Mutating a minibinder against FlgC

The target was the flagellar basal-body rod protein FlgC from Verrucomicrobiota, possibly just one domain of it.

Target sequence: MRIMSGADATVAALNAERMRLEVISQNIANANVTNTPEGGPYKRKEVVFESVMNEAFKSQDGKNEAPMMVKVGKVETDETPGIKIYDPTHPDAVDDYVTLSNVNIHEEMVDMIMASRAYEANLSAMKYARSMAVQTLRIGRS

Starting minibinder sequence: QSEVVEPMRRILTAQYRRYVEEYAARARDDDDDDDDDGHPDDRARLRYFEALYHELMRRLDRMEAA

This is the structural model for those sequences.
Amino acid sequence: MRIMSGADATVAALNAERMRLEVISQNIANANVTNTPEGGPYKRKEVVFESVMNEAFKSQDGKNEAPMMVKVGKVETDETPGIKIYDPTHPDAVDDYVTLSNVNIHEEMVDMIMASRAYEANLSAMKYARSMAVQTLRIGRS
Amino acid sequence: QSEVVEPMRRILTAQYRRYVEEYAARARDDDDDDDDDGHPDDRARLRYFEALYHELMRRLDRMEAA
């Protein structure tokens, strides 16, 4: 079951990277939004992962510091203030200045590239783990 | 997977078109001034944006095909 457990961890990592890609896409889509229904410009969101102990598996061998790695993703809002630009004709201007979103599109695109690389790496790792599992089963049968 | 990738393509392409339009608008205004302060930086930023956009399109294609 170790090979199955490794495949489960890789699937979890794949899902985490897809979640990051979706959040990054949302940031890019809203990078130019200066007035949201909540008030003020759009604020960048990020995925933060926590390692959460799987108590069901930990209980069986928790004394061994066994990795019980379940990563739980949370979407957090970056409260850093956006840049103000002089634009007195803008409908959202306050004292002739508009506060922009704190999203830097270039940085988001780099993050998206990095998340896609991690996705590809995890996909390759999953394919390799499956190949090793198949070979192990063949050896045991012969 | 196609369901996830296609919205990302639309978002990236929309931002790319917006960026190119803004660059073109600045280039038209700069013709009258011949100001050398902004042109090289703007062109370099456009090339960088294009490189990121095309790299992302290639990666989205790979994700969809996998």

All structures and binding effects described here were computed, and none was measured.

The first step made the binder mutations V4L and R59I. V4, in helix 1, grazed target R18 and E22. R59, in helix 2, lay against target I113, S116 and the like-charged R117, and formed a salt bridge with E120. Predicted affinity rose, and this design became the incumbent, the base for further mutations. L4 settled against target R18, L21 and Y119, I59 kept I113 and S116, and binder E55 gained a salt bridge to target R117. Either better nonpolar packing or relief of charge repulsion could have been responsible.

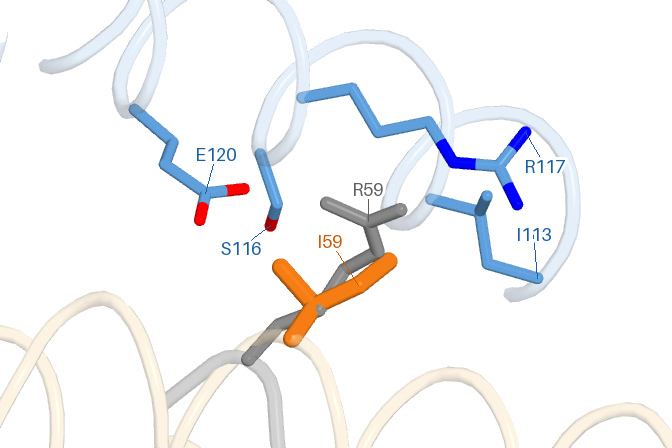
R59I is shown with the old side chain in gray, the new one in orange, and target I113, S116, R117 and E120 in blue. The close-ups each come from a single predicted structure, whose polar contacts are dashed; some don't hold up in repeat predictions, and the text doesn't count them.

The second step combined E3A with L56S. E3, in helix 1, only brushed target R18, whereas L56, in helix 2, rested on target M109, M112 and I113. Computed binding went down. A3 made no lasting contact, and S56 hardly reached the leucine's partners. A small polar serine probably left that hydrophobic patch poorly covered.

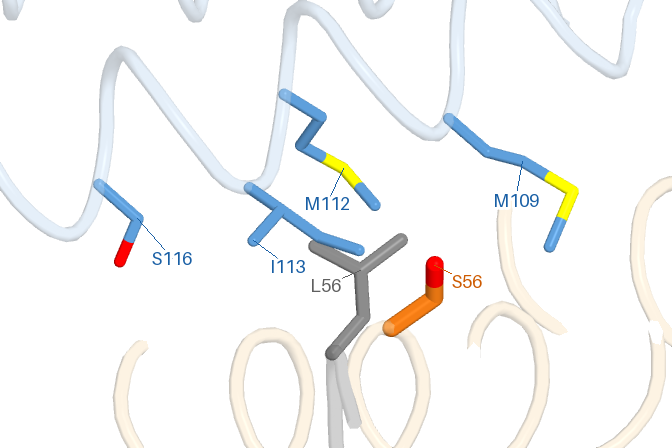
L56S is shown with target M109, M112, I113 and S116.

Next came R18M in helix 1 and L52M in helix 2. Binder R18 had hydrogen-bonded to target N32, and L52 had touched target H106, M109 and V110. The pair was predicted to weaken binding. M18 lost the hydrogen bond, M52 traded target V110 for I113, and binder Y48 left target H106. The cost may have come from either site.

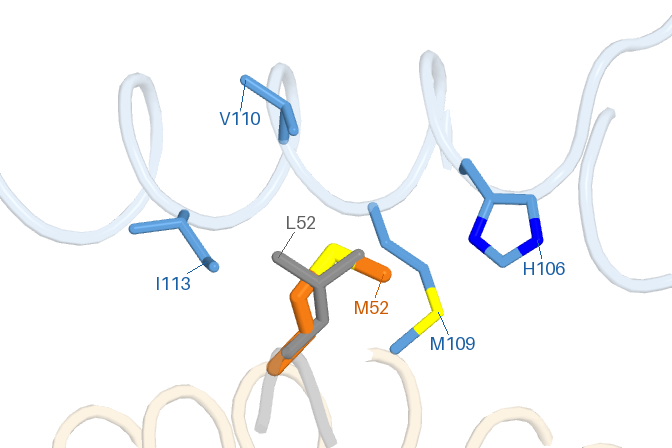
L52M is shown with target H106, M109, V110 and I113.

The fourth step made L56F, on the target's M109, M112 and I113 patch, and R62D, at a helix 2 arginine that paired with target E120. Predicted affinity fell sharply. The binder could not be placed reliably, so no contacts explained the loss. The ring may have crowded the patch, and aspartate may have repelled E120.

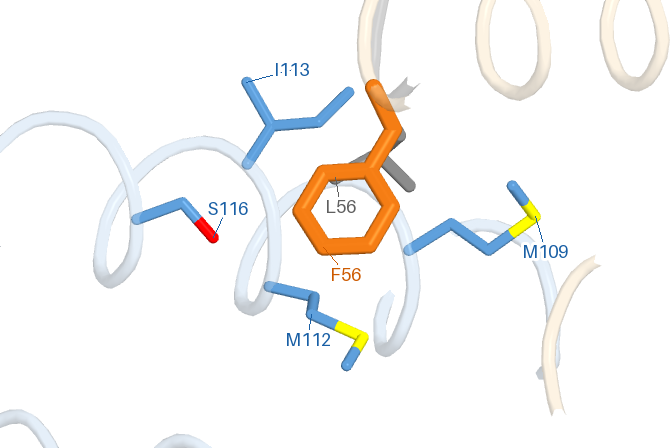
L56F is shown with target M109, M112, I113 and S116.

Y48H and E55F both altered helix 2, where Y48 leaned on target H106 and E55 touched target I113 while pairing with R117. Together they were predicted to destabilize the complex greatly. H48 still met H106 and F55 still met I113, but the salt bridge was gone, and binder R62 sat near target R117. Repulsion may have contributed, although these contacts hardly explained so large a loss.

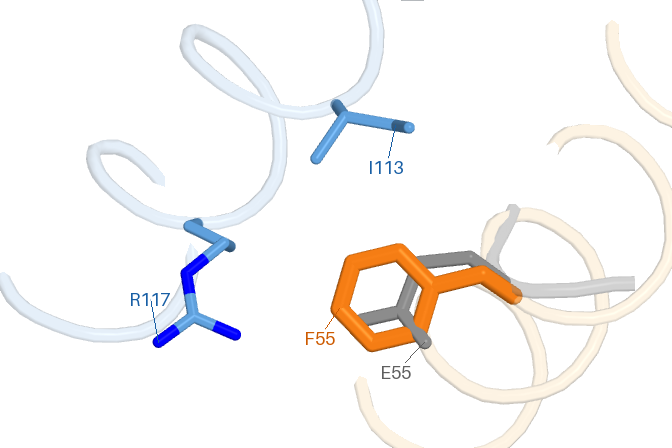
E55F is shown with target I113 and R117.

The sixth step introduced L60F and A66L. L60, in helix 2, had no persistent target contact, and A66, in the terminal loop, just reached target K127. Computed binding went up, and both mutations joined V4L and R59I in the incumbent. L66 lay against target E120, L123 and S124, with a backbone hydrogen bond to K127, while F60 only skimmed target M112 and S116. A longer interface was a plausible reason, though neither mutation was tested alone.

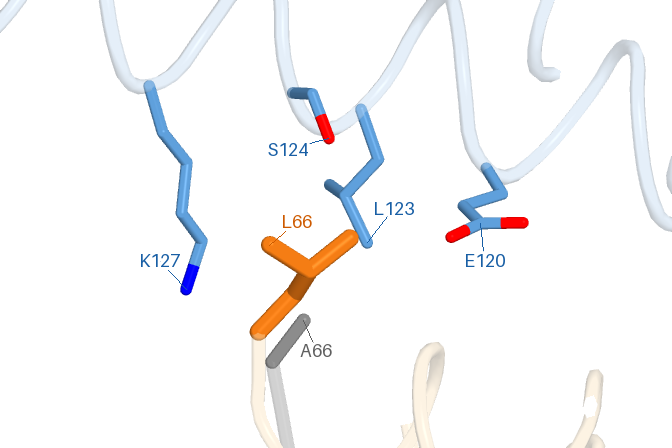
A66L is shown with target E120, L123, S124 and K127.

I11V shortened a helix 1 residue touching target S25, I28 and A29, and Y48L replaced the ring beside target H106. Predicted affinity was essentially unchanged, so the incumbent stayed. V11 kept I28 and A29, and L48 still met H106, suggesting that smaller nonpolar groups could serve at both sites.

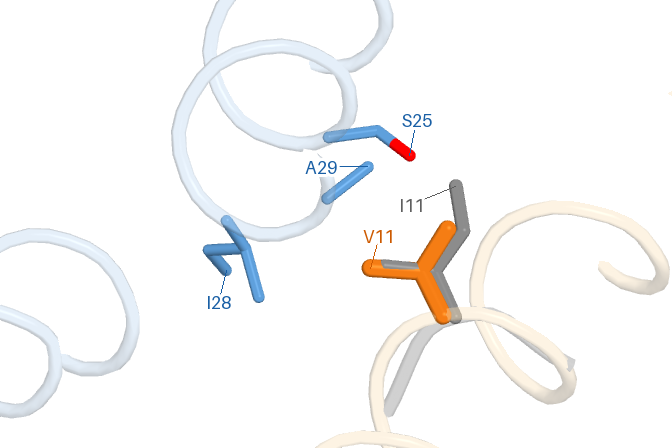
I11V is shown with target S25, I28 and A29.

The eighth step paired E55R, at the salt bridge to target R117, with L56M, over target M109, M112 and I113. Computed binding went down steeply. R55 put a positive charge beside R117, M56 no longer reached M109, and binder L52 lost target H106. Repulsion and looser packing probably added together.

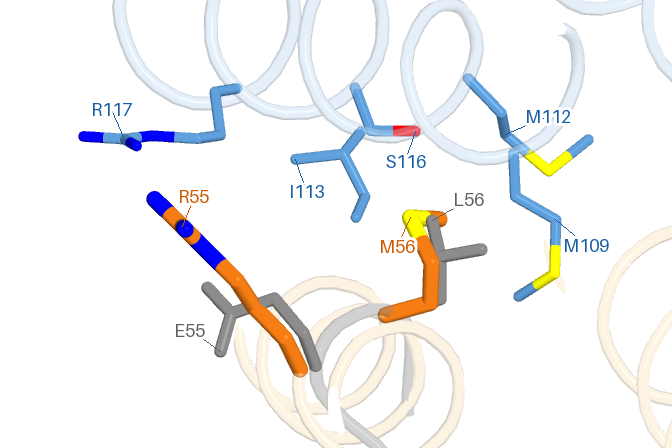
L56M and E55R are shown with target M109, M112, I113, S116 and R117.

L4Y and L56W then put aromatic rings in place of two leucines, one against target R18 and Y119, the other against target M109, M112 and I113. This was predicted to weaken binding severely, and no trustworthy arrangement of the complex emerged. Tryptophan may have been too bulky for the patch, though the tyrosine could also have interfered.

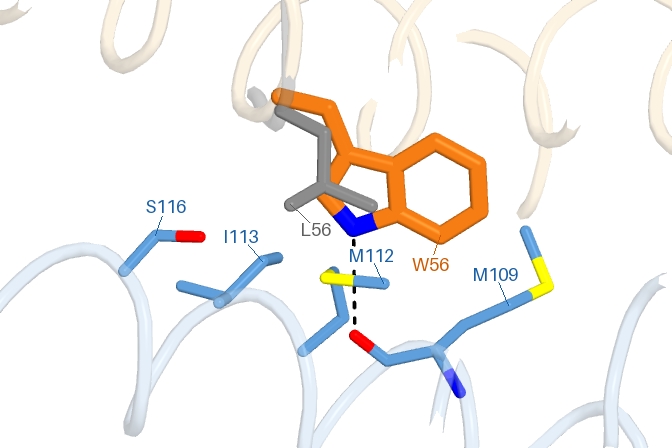
L56W is shown with target M109, M112, I113 and S116.

The tenth step made I11A, facing target S25, I28 and A29, and E55V, facing target I113 and R117. Computed binding held about level, and neither mutation was kept. A11 retained I28 and A29, V55 retained I113, and binder P7 gained a backbone hydrogen bond with target S25. The salt bridge to R117 thus seemed dispensable, or at least replaceable by small gains elsewhere.

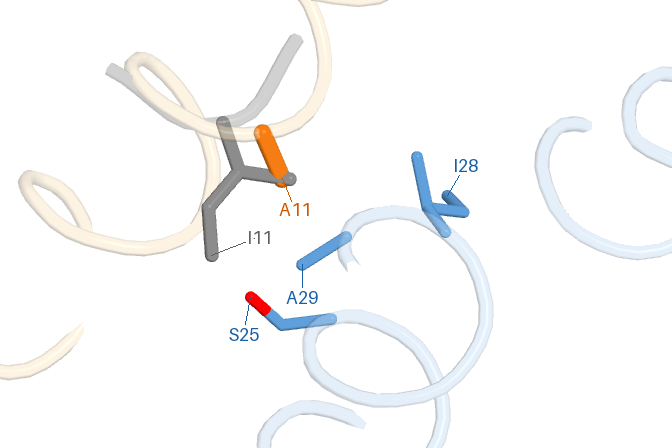
I11A is shown with target S25, I28 and A29.

L4R changed the leucine lying on target R18 and Y119, while E55M changed the glutamate beside target I113 and R117. Predicted affinity fell. R4 lost Y119 and sat by the positive target R18. M55 kept I113, but binder R62 again approached target R117. Both meetings of like charges were probably unfavorable.

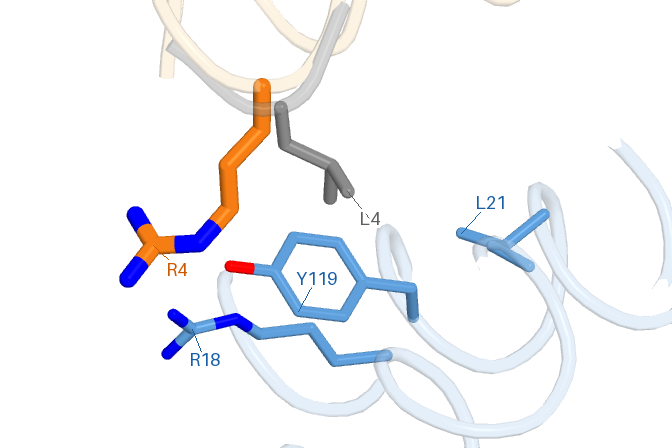
L4R is shown with target R18, L21 and Y119.

The twelfth step revisited I11V, at target S25, I28 and A29, now with R45S, at a helix 2 residue touching target H106. There was little change in computed binding, and the incumbent stood. V11 again held I28 and A29, while S45 scarcely reached H106, so the arginine's contact appeared to matter little.

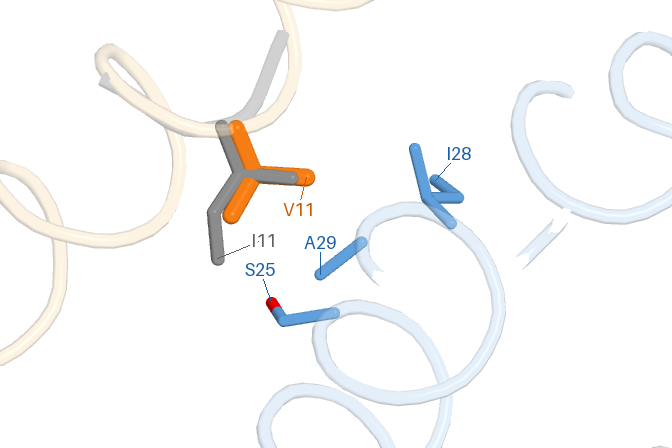
I11V is shown beside target S25, I28 and A29.

I11L and L52F followed. I11 had covered target S25, I28 and A29, and L52 had covered target H106, M109, V110 and I113. The mutations were predicted to destabilize the complex. Both new residues kept those partners, but binder L12 lost target I28 and M109, and binder Q15 lost its hydrogen bond to the I28 backbone. The altered shapes may have nudged helix 1 out of position.

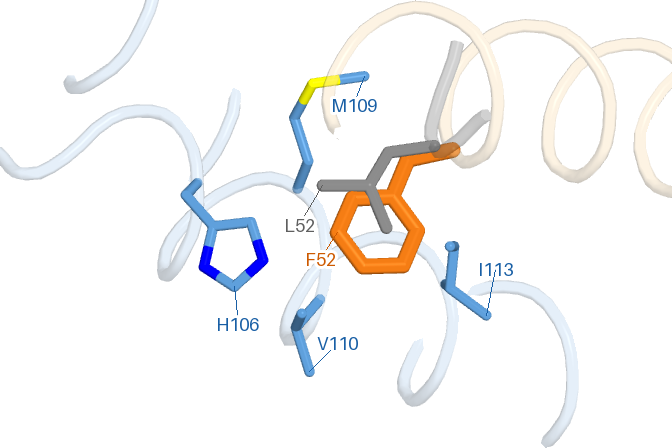
L52F is shown with target H106, M109, V110 and I113.

The fourteenth step joined M8L, at a helix 1 residue on target L21 and M112, with R45S, next to target H106. Predicted affinity hardly moved, and the incumbent remained. L8 kept only L21, while S45 this time hydrogen-bonded to H106. The changes may have been minor, or may have offset each other.

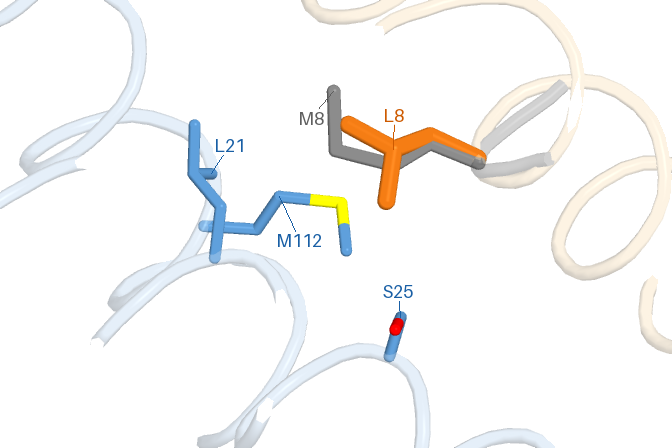
M8L is shown with target L21, S25 and M112.

L4H and L52E brought polar groups to the leucine on target R18 and Y119 and the leucine on target H106, M109, V110 and I113. Computed binding went down. H4 hydrogen-bonded to target R18 and E52 to H106, but they lost Y119 and V110, respectively. The new bonds probably did not repay the lost packing and the cost of stripping water from polar groups.

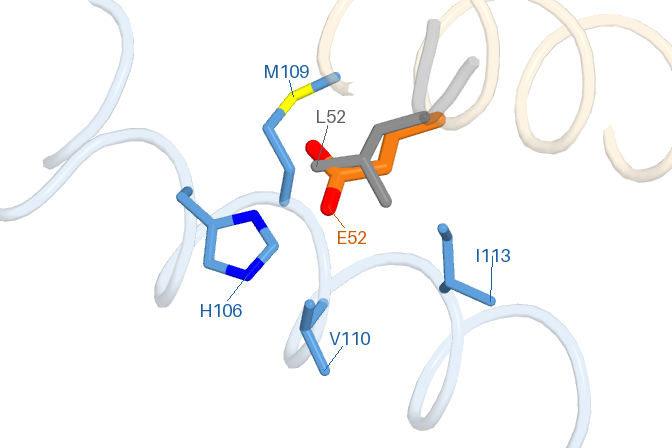
L52E is shown with target H106, M109, V110 and I113.

The sixteenth step made I11K and Y19W in helix 1. I11 had met target S25, I28 and A29, and Y19 had hydrogen-bonded to target H106. Predicted affinity fell below the incumbent's. K11 lost I28, W19 exchanged its hydrogen bond for contact with target I105, and binder L12 left target M112. Lysine may have suited this largely nonpolar spot poorly, or the larger ring may have disturbed the fit.

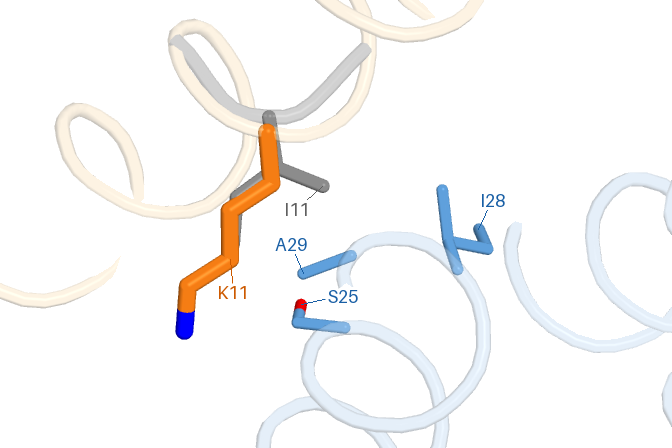
I11K is shown with target S25, I28 and A29.

Y19F removed the hydroxyl from the tyrosine bonded to target H106, and M63I changed a helix 2 residue lying on target S116, Y119 and E120. The predicted stability of the complex was about the same, so neither was adopted. F19 rested against H106, and I63 kept Y119 and E120. Packing apparently sufficed without the hydrogen bond.

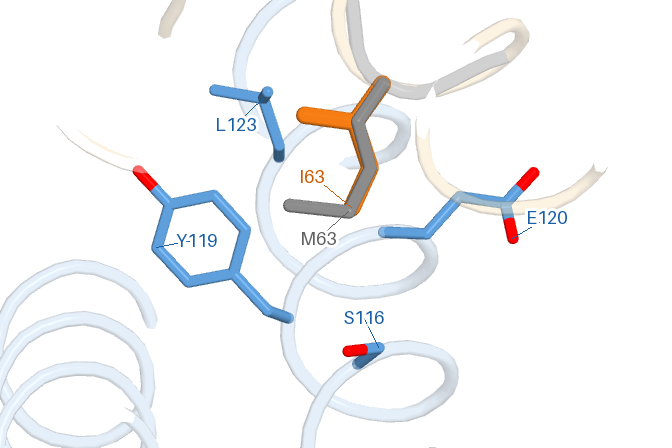
M63I is shown with target S116, Y119, E120 and L123.

E55Q and R62S neutralized the binder's salt-bridge partners for target R117 and E120. Computed binding stayed roughly where it was, as did the incumbent. Q55 still touched target I113, and S62 hydrogen-bonded to E120. Neutral polar residues seemed adequate, perhaps because exposed salt bridges gain little in competition with water.

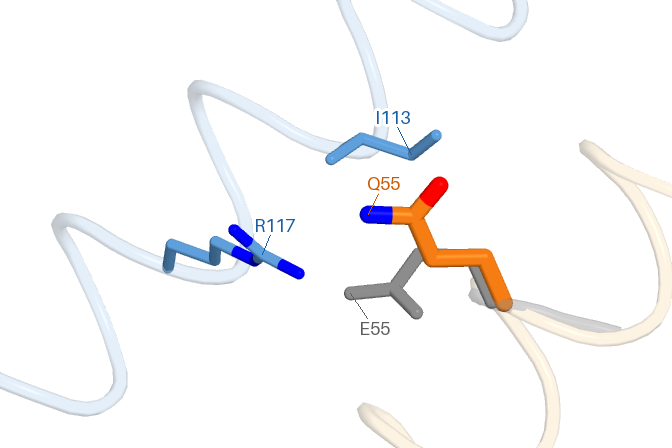
E55Q is shown with target I113 and R117.

The nineteenth step made L12R and L52I. L12, in helix 1, had nestled against target I28, M109 and M112, and L52 against target H106, M109, V110 and I113. Predicted affinity fell a long way, with no dependable structure to inspect. Burying arginine among nonpolar residues was a likely cause, though isoleucine's different branching could have contributed.

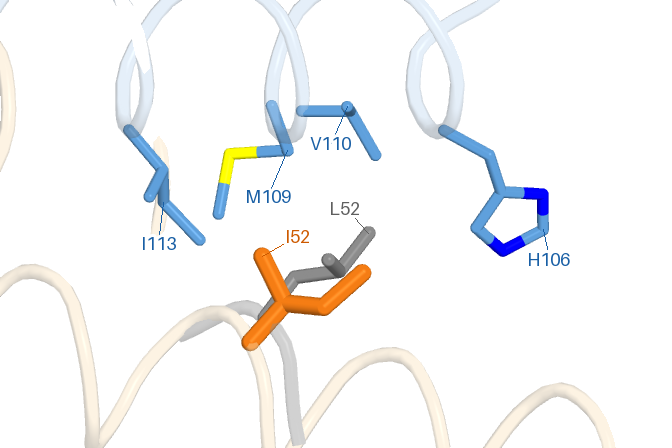
L52I is shown with target H106, M109, V110 and I113.

The best design overall was the incumbent from the sixth step. Its mutations, V4L, R59I, L60F and A66L, were together predicted to strengthen binding greatly over the start, and its interface was modelled with confidence.

Final sequence: QSELVEPMRRILTAQYRRYVEEYAARARDDDDDDDDDGHPDDRARLRYFEALYHELMRIFDRMEAL

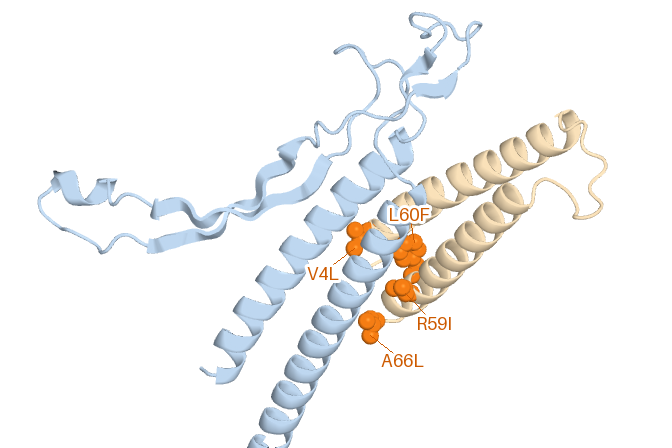
The final complex is shown with the target in pale blue, the binder in pale orange, and side chains that differ from the start as orange spheres.

The predictions favored a closely fitted nonpolar core, with binder M8, L12, F49, L52 and L56 covering target L21, I28, I105, M109, M112 and I113. Leucine was favored at binder positions 12, 52 and 56, where every replacement accompanied a loss in computed binding, though always alongside a second mutation. Beside the core, binder Q15 hydrogen-bonded to target N32 and the I28 backbone, but was never varied. The favored design extended its nonpolar contacts through L4, I59 and L66, and also carried F60.

The modelled rim was more forgiving. The binder tolerated alanine or valine at 11, phenylalanine at 19, serine at 45, leucine at 48, valine or glutamine at 55, serine at 62 and isoleucine at 63. The predictions argued against aromatic or polar replacements for the core leucines, positive charges close to target R18 or R117, and a negative charge facing target E120.